A protein surface that mixes greasy side chains, charges and exposed backbone poses a chemical problem: a binder must cover the nonpolar parts while leaving the polar groups either a partner or access to water. Our example is a bacterial plasmid stabilization protein, paired with a 79-residue helical minibinder.

Target sequence: MILKNVGSVPQTPIYLPEARNAVKKLPPAIKPSVKHGIERFINHPFDGKELVDELSSFRSIAIGKYRIIYMIIEKQRLIEIYFIGHRRDVYMSFKELLEKINKSPF

Starting binder: DEEFFEELMEVLLDLIYRLRVAEIFYKKALKKIKKADPSEREKLEKKAEAEFKKKVEQIIRKAAEFIAEIIEKYLKKSQ

Predicted starting complex, target first:
């Protein structure tokens, strides 16, 4: 077993600002299942799909029609959740967000 | 108390996000430079590094300004 937690603290999810806003905007009927799915994946964070090109530092996991974009910070035992969106446009929307943030320092 | 920590946490999370984005675009610039003319790579890399450091300093300075405002607000409530 390569990724066993031998007496160590589990990874802690941290929702970054856009992901927190996305959770608030989820339809009420979907919100519990998305939150439950996130709670399960934090025990197996490496199961997520690695993204490519400029997004190669990120992974995504599917929960129904939604996708969660996150980064594993192994040294600090954190999972930083960056974006949550519908599978149809999540990757393009995330790329657009990164460009916007990069051009606007605050 | 809880309001103070919530406001502080929001600034810290935004700081993390913006630092990650700055790092991503810096790494993207370095990848493009490696495909550039070998005679120009060192100059381009030094320029990209300087721009990255300036961006990081700007992000940290703005976060510090927000944190200072939050602390000032909290101290006034305790008067």
């Amino acid at each position: 077993m390569i990724l066993k937690n031998v007496g160590s603290v589990p990874q802690t999810p941290i929702y970054l600002p856009e992901a927190r806003n996305a959770v608030k905007k989820l339809p009420p009927a979907i919100k519990p299942s998305v939150k439950h799915g996130i709670e399960r994946f934090i025990n197996h964070p490496f199961d997520g799909k690695e993204l490519v090109d400029e997004l190669s530092s990120f992974r995504s996991i599917a929960i129904g029609k939604y996708r969660i974009i996150y980064m594993i910070i192994e040294k600090q035992r954190l999972i930083e959740i960056y974006f949550i969106g519908h599978r149809r446009d999540v990757y393009m929307s995330f790329k657009e967000l990164l460009e916007k943030i990069n051009k606007s320092p605050f | 108390d809880e309001e103070f920590f919530e406001e502080l946490m929001e600034v810290l999370l935004d700081l993390i996000y913006r630092l990650r984005v700055a790092e991503i675009f810096y790494k993207k610039a370095l990848k493009k430079i490696k495909k550039a003319d070998p005679s120009e790579r060192e100059k381009l890399e030094k320029k990209a590094e300087a721009e990255f450091k300036k961006k990081v300093e700007q992000i940290i300075r703005k976060a510090a300004e927000f944190i200072a405002e939050i602390i000032e607000k909290y101290l006034k409530k305790s008067q």

All structures and outcomes here come from computer predictions assessed at the interface, not from measurements.

The binder's first helix makes most of the contacts. Its V21 and F25 rest against the target helix bearing L98, I101 and N102, while its R20 pairs with target E80. Binder R18 and the second helix meet the target's tail, which ends in P105 and F106. Mutations are always in the binder, and each design is built on and compared with the reference, the best design so far.

With I24L/K55V/K62R, the complex is predicted to be far more loosely bound, and no reliable binding arrangement emerges. In the reference, binder I24 touches target F58, binder K55 hydrogen-bonds to the backbone of target N102, and binder K62 lies against target F106. Valine cannot make that side-chain hydrogen bond, but we cannot assign the loss to any one mutation.

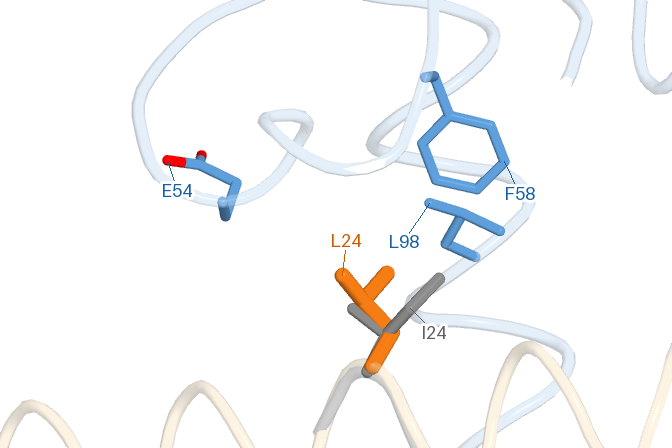
I24L near target E54, F58 and L98, with the old side chain in gray, the new one in orange and target residues in blue. Only one of the repeated predictions is pictured each time, with dashes for its possible hydrogen bonds; the text follows the consensus of the predictions, so the two can differ.

According to the prediction, the F25H variant binds worse than the reference. The first-helix phenylalanine lies against target L98, E99 and N102. Histidine still touches L98 and N102 and forms a hydrogen bond to E99. That bond apparently does not repay the cost of putting a more polar ring beside the target's leucine.

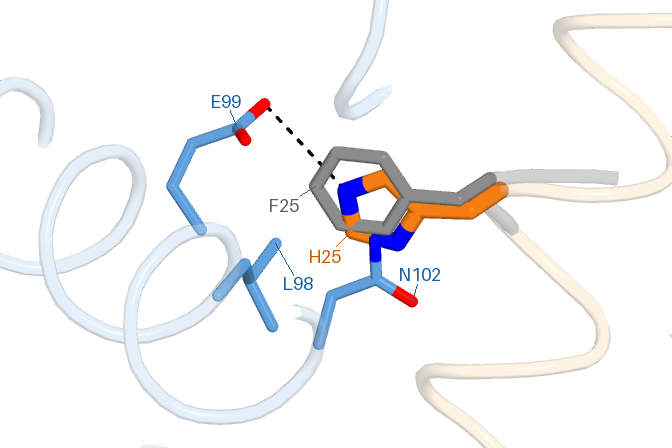
F25H beside target L98, E99 and N102.

Y17Q is predicted to enhance affinity, and becomes the reference. The tyrosine, midway along the first helix, contacts target L16, E18, Y82 and I101. Glutamine keeps I101 and hydrogen-bonds to E18. Nearby, the salt bridge to target R20 passes from binder E10 to binder E6. A flexible chain may fit this partly polar spot more easily than a rigid ring, even though it touches less of the target.

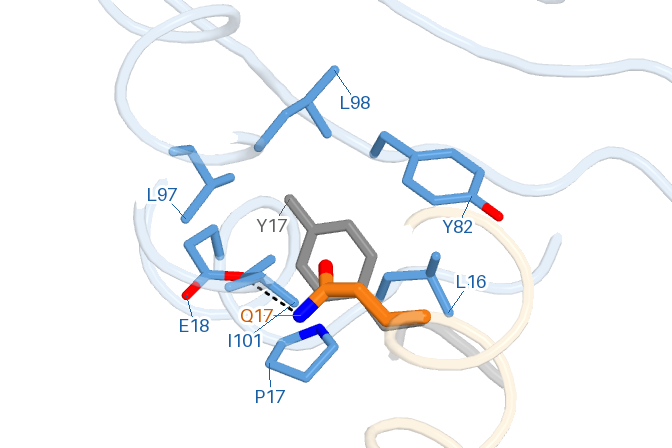
Y17Q among target L16, P17, E18, Y82 and I101.

Bearing R18N/F25L, the binder is expected to hold the target with about the same strength, so the reference stays. Binder R18 hydrogen-bonds to the backbone of target I101 and leans on F106. Asparagine bonds to the F106 backbone instead and touches I101 and P105. Leucine at binder position 25 keeps only target N102, giving up L98 and E99. Both mutations may be neutral, or their effects may cancel.

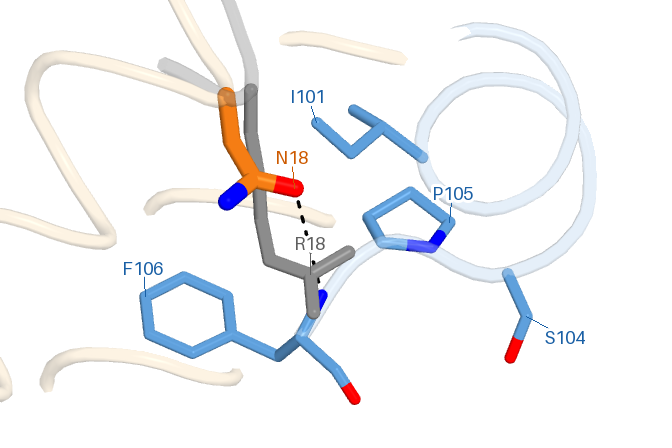
R18N beside target I101, S104, P105 and F106.

E6H/Q58M leaves the computed affinity about level with the reference and is not kept. Histidine gives up the salt bridge from binder E6 to target R20, but binder E10 takes it over, which may cushion the loss. On the second helix, Q58 only grazes target F106, whereas methionine settles against P105, with no net benefit for the pair.

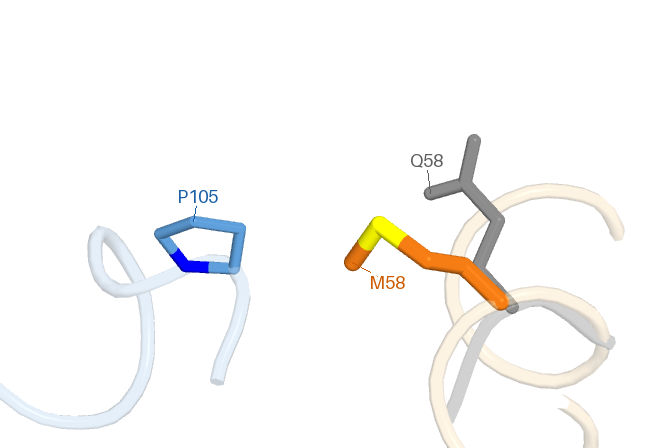
Q58M beside target P105.

Predicted affinity after E6A/R18P/K62W is greatly reduced, and the binder has no dependable placement. The mutations remove the side chains that pair with target R20 and bond to the target I101 backbone, and put a bulky ring where lysine meets target F106. Proline also lacks the backbone NH that a helix needs, making it a plausible but unproven culprit.

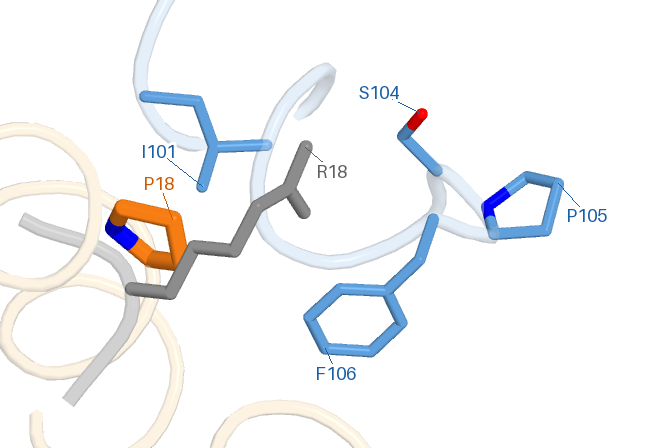
R18P near target I101, S104, P105 and F106, with the variant laid onto the reference pose.

With R18L/V21I/Q58Y, the modelled complex seems much more loosely bound, again without a trustworthy arrangement. Leucine cannot replace the hydrogen bond of binder R18. Isoleucine adds bulk where binder V21 already meets target L98, I101 and N102, and tyrosine enlarges a residue at the edge of the target's tail. Any of these could contribute.

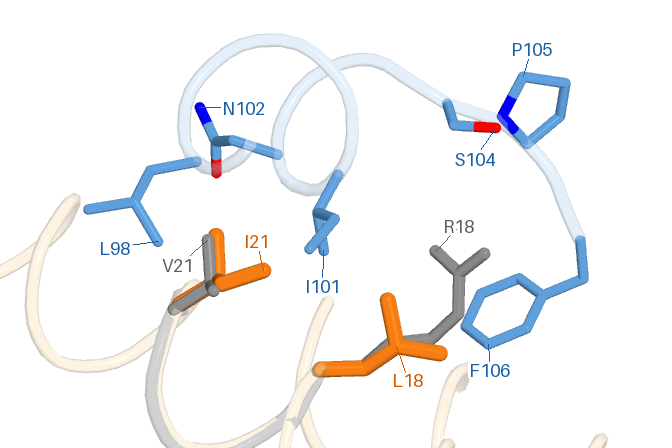
V21I and R18L near target L98, I101, N102, P105 and F106, with the variant laid onto the reference pose.

The prediction has R18I binding far worse than the reference, with no convincing pose. Here a single mutation is enough. Arginine both touches target F106 and bonds to the I101 backbone, whereas isoleucine offers only hydrocarbon. Since asparagine is tolerated in a paired mutation, and the designs with proline or leucine fare badly, we infer that this position needs a side chain able to hydrogen-bond to the target's backbone.

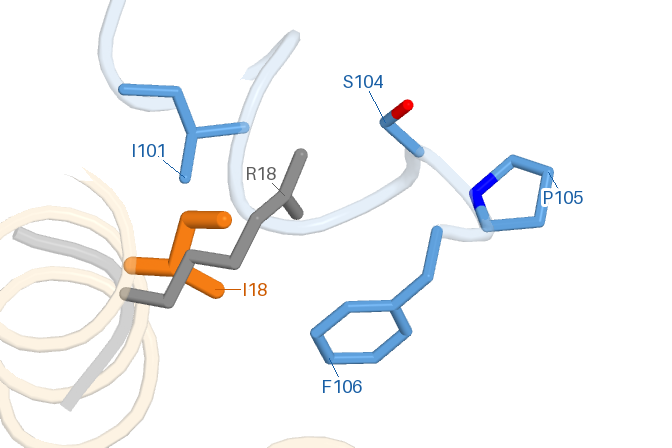
R18I near target I101, S104, P105 and F106, with the variant laid onto the reference pose.

I24V is computed to be affinity-enhancing and joins Y17Q in the reference. Isoleucine touches target F58, yet the smaller valine reaches E54 and L55 as well. Elsewhere, binder R18 gains hydrogen bonds to target S104 and the P105 backbone, while the links from binder E6 to target R20 and binder K55 to target N102 are lost. Trimming a methyl group may let the helix settle better against this target loop.

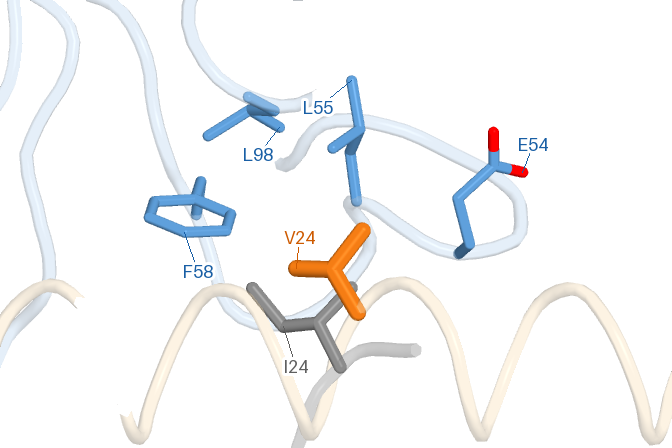
I24V beside target E54, L55, F58 and L98.

Carrying M9Y/D14R/K31R, all on the first helix, the binder is predicted to bind more strongly, and this design becomes the reference. Binder K31 forms a salt bridge with target D53, and arginine extends the pairing to E54, as suits its broad, positively charged tip. Binder R14 touches target F106, as the aspartate did. Y9 just brushes target I14 and R20, where methionine had no lasting contact. Better charge matching is a reasonable explanation, but the three mutations share the credit.

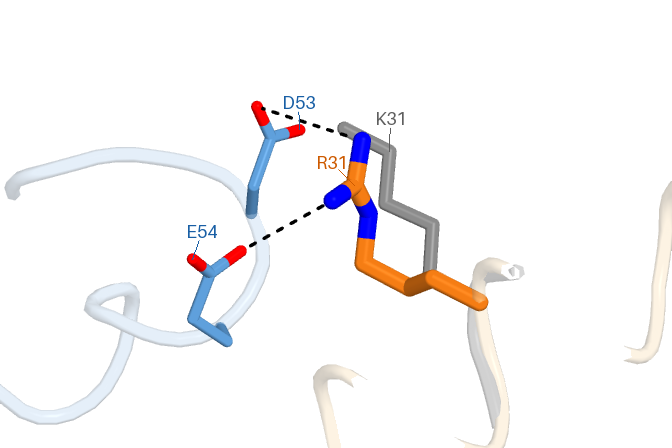
K31R beside target D53 and E54.

Q58E essentially retains the predicted affinity, and the reference stands. Neither glutamine nor glutamate at this second-helix position makes a persistent contact, so the added charge probably faces water.

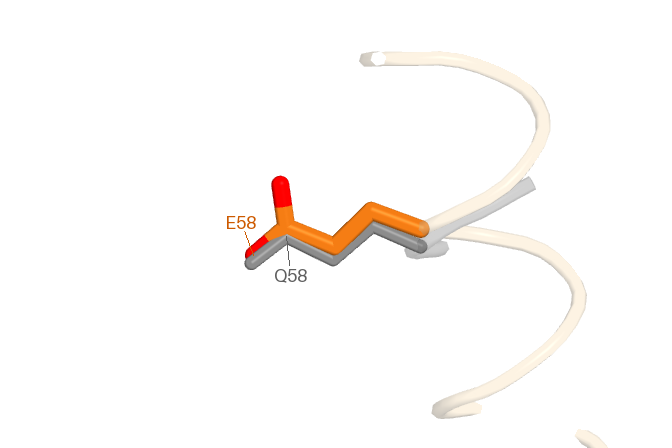
Q58E, with no target residue close enough to be drawn.

Affinity after R18N/I59V is predicted to improve, and both mutations enter the reference. Binder R18 hydrogen-bonds to target S104 and the backbones of I101 and P105. Asparagine instead bonds to the F106 backbone and lies against P105 and F106. On the second helix, valine only skims the F106 that isoleucine rested on, and binder V11 and L15 lose touch with it too. These contacts do not readily explain the gain. The shorter side chains may accommodate the target's tail better, but neither is tested alone.

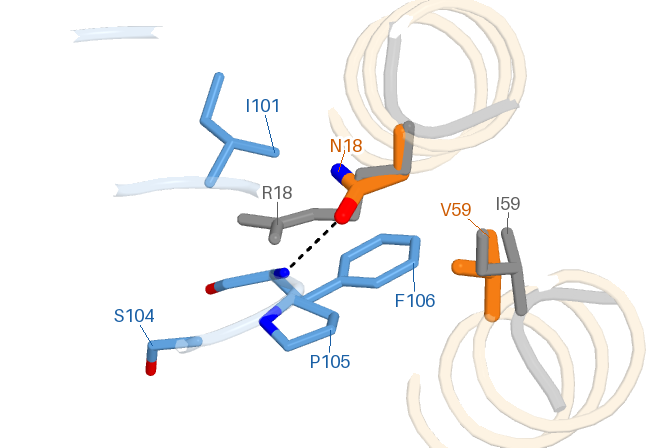
R18N and I59V near target I101, S104, P105 and F106.

With Q17R, the modelled complex seems about as tightly bound, so glutamine stays. Arginine turns the hydrogen bond with target E18 into a salt bridge, keeps I101 and adds P17. Meanwhile binder R14 loses its own contact with P17 and its salt bridge to E18. One arginine appears simply to take over the other's job.

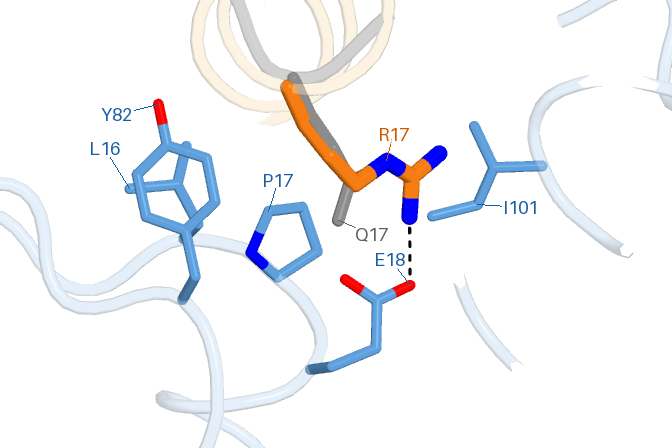
Q17R among target L16, P17, E18, Y82 and I101.

By prediction, K27P/K55I/V59T binds worse than the reference. Binder K27 touches target E54 and hydrogen-bonds to S57, and proline loses both while probably straining the first helix. Binder K55, bonded to the target N102 backbone in the current reference, becomes an isoleucine that hardly reaches the target. Threonine at binder position 59 does contact target F106. The lost polar links and the proline are likely causes, though we cannot separate them.

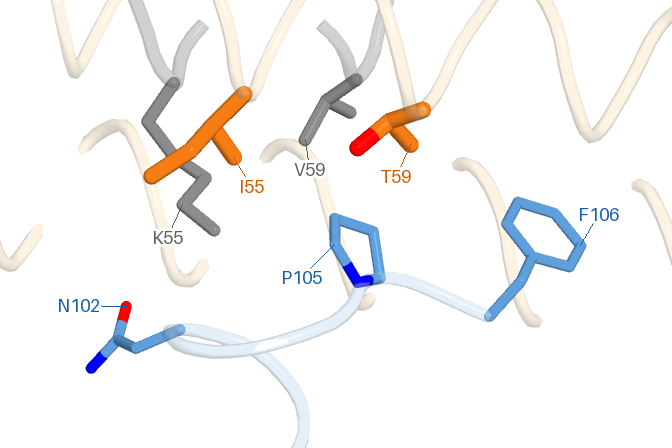
K55I and V59T near target N102, P105 and F106.

V11I/R20W is predicted to roughly preserve affinity and is not adopted. Binder position 11 only grazes target F106 with either side chain. Binder R20 lies against target F58, M71 and Y82, with a salt bridge to E80 and a hydrogen bond to Y82. Tryptophan gives up those polar bonds and rests on target S57 and M71, while binder V59 gains contact with target F106. Nonpolar burial may offset the lost charge pair.

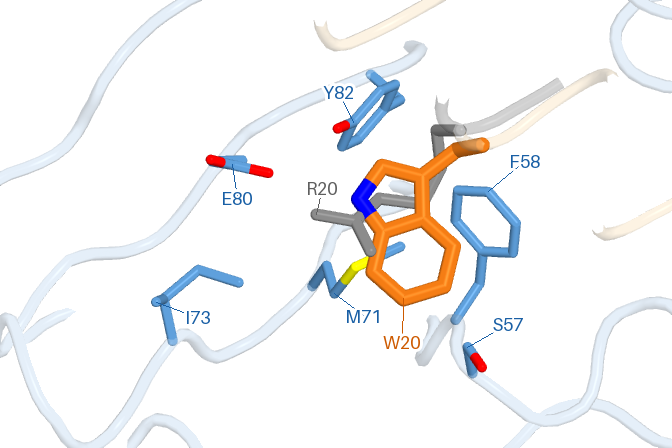
R20W among target S57, F58, M71, I73, E80 and Y82.

Bearing Q17L, the binder holds the target with about the same predicted strength, and the reference is unchanged. Leucine loses the hydrogen bond to target E18 but keeps I101 and adds Y82. That bond is therefore dispensable, suggesting that the earlier gain from Y17Q owes more to removing the tyrosine ring.

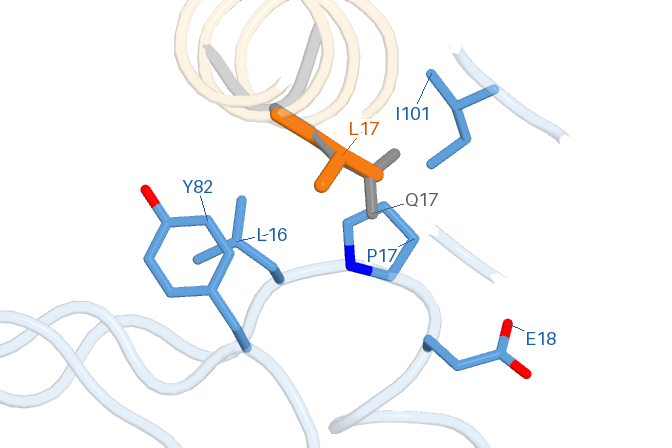
Q17L among target L16, P17, E18, Y82 and I101.

The best design overall carries M9Y/D14R/Y17Q/R18N/I24V/K31R/I59V. It is predicted to bind far better than the starting binder, with a confidently modelled interface.

Final binder: DEEFFEELYEVLLRLIQNLRVAEVFYKKALRKIKKADPSEREKLEKKAEAEFKKKVEQVIRKAAEFIAEIIEKYLKKSQ

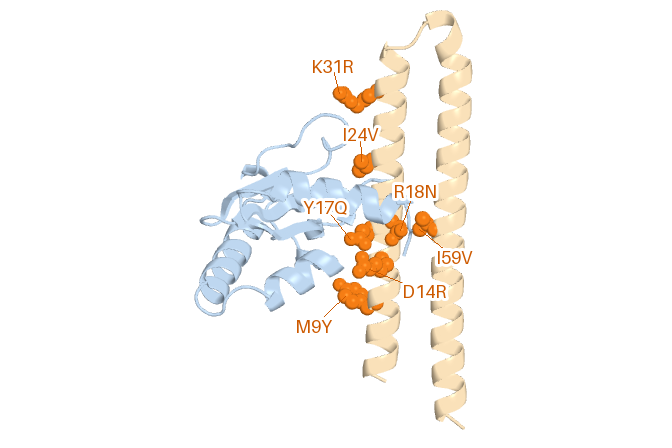
The whole final complex, with the target in pale blue, the binder in pale orange and the side chains that differ from the start as orange spheres.

For this target, the predictions favor a helix with a nonpolar center and polar partners around it. Binder V21 and F25 cover the target helix around L98 and N102, and a small valine at binder position 24 suits target L55 and F58. Binder position 18 wants a hydrogen-bonding side chain, asparagine or arginine, for the backbone of the target's tail, while binder K62, A63 and F66 cradle target F106. In the best design, binder R14, K28 and R31 pair with target E18, E99 and D53/E54 respectively, and binder K27 and K55 add hydrogen bonds, although none is tested alone.

There is more freedom at binder position 17, where glutamine, arginine and leucine all serve, and apparently at 20 and 58. The predictions argue against tyrosine at 17, histidine at 25 and, most strongly, a purely nonpolar side chain at 18. Both designs that put proline in the first helix also fare worse, though each carries other mutations.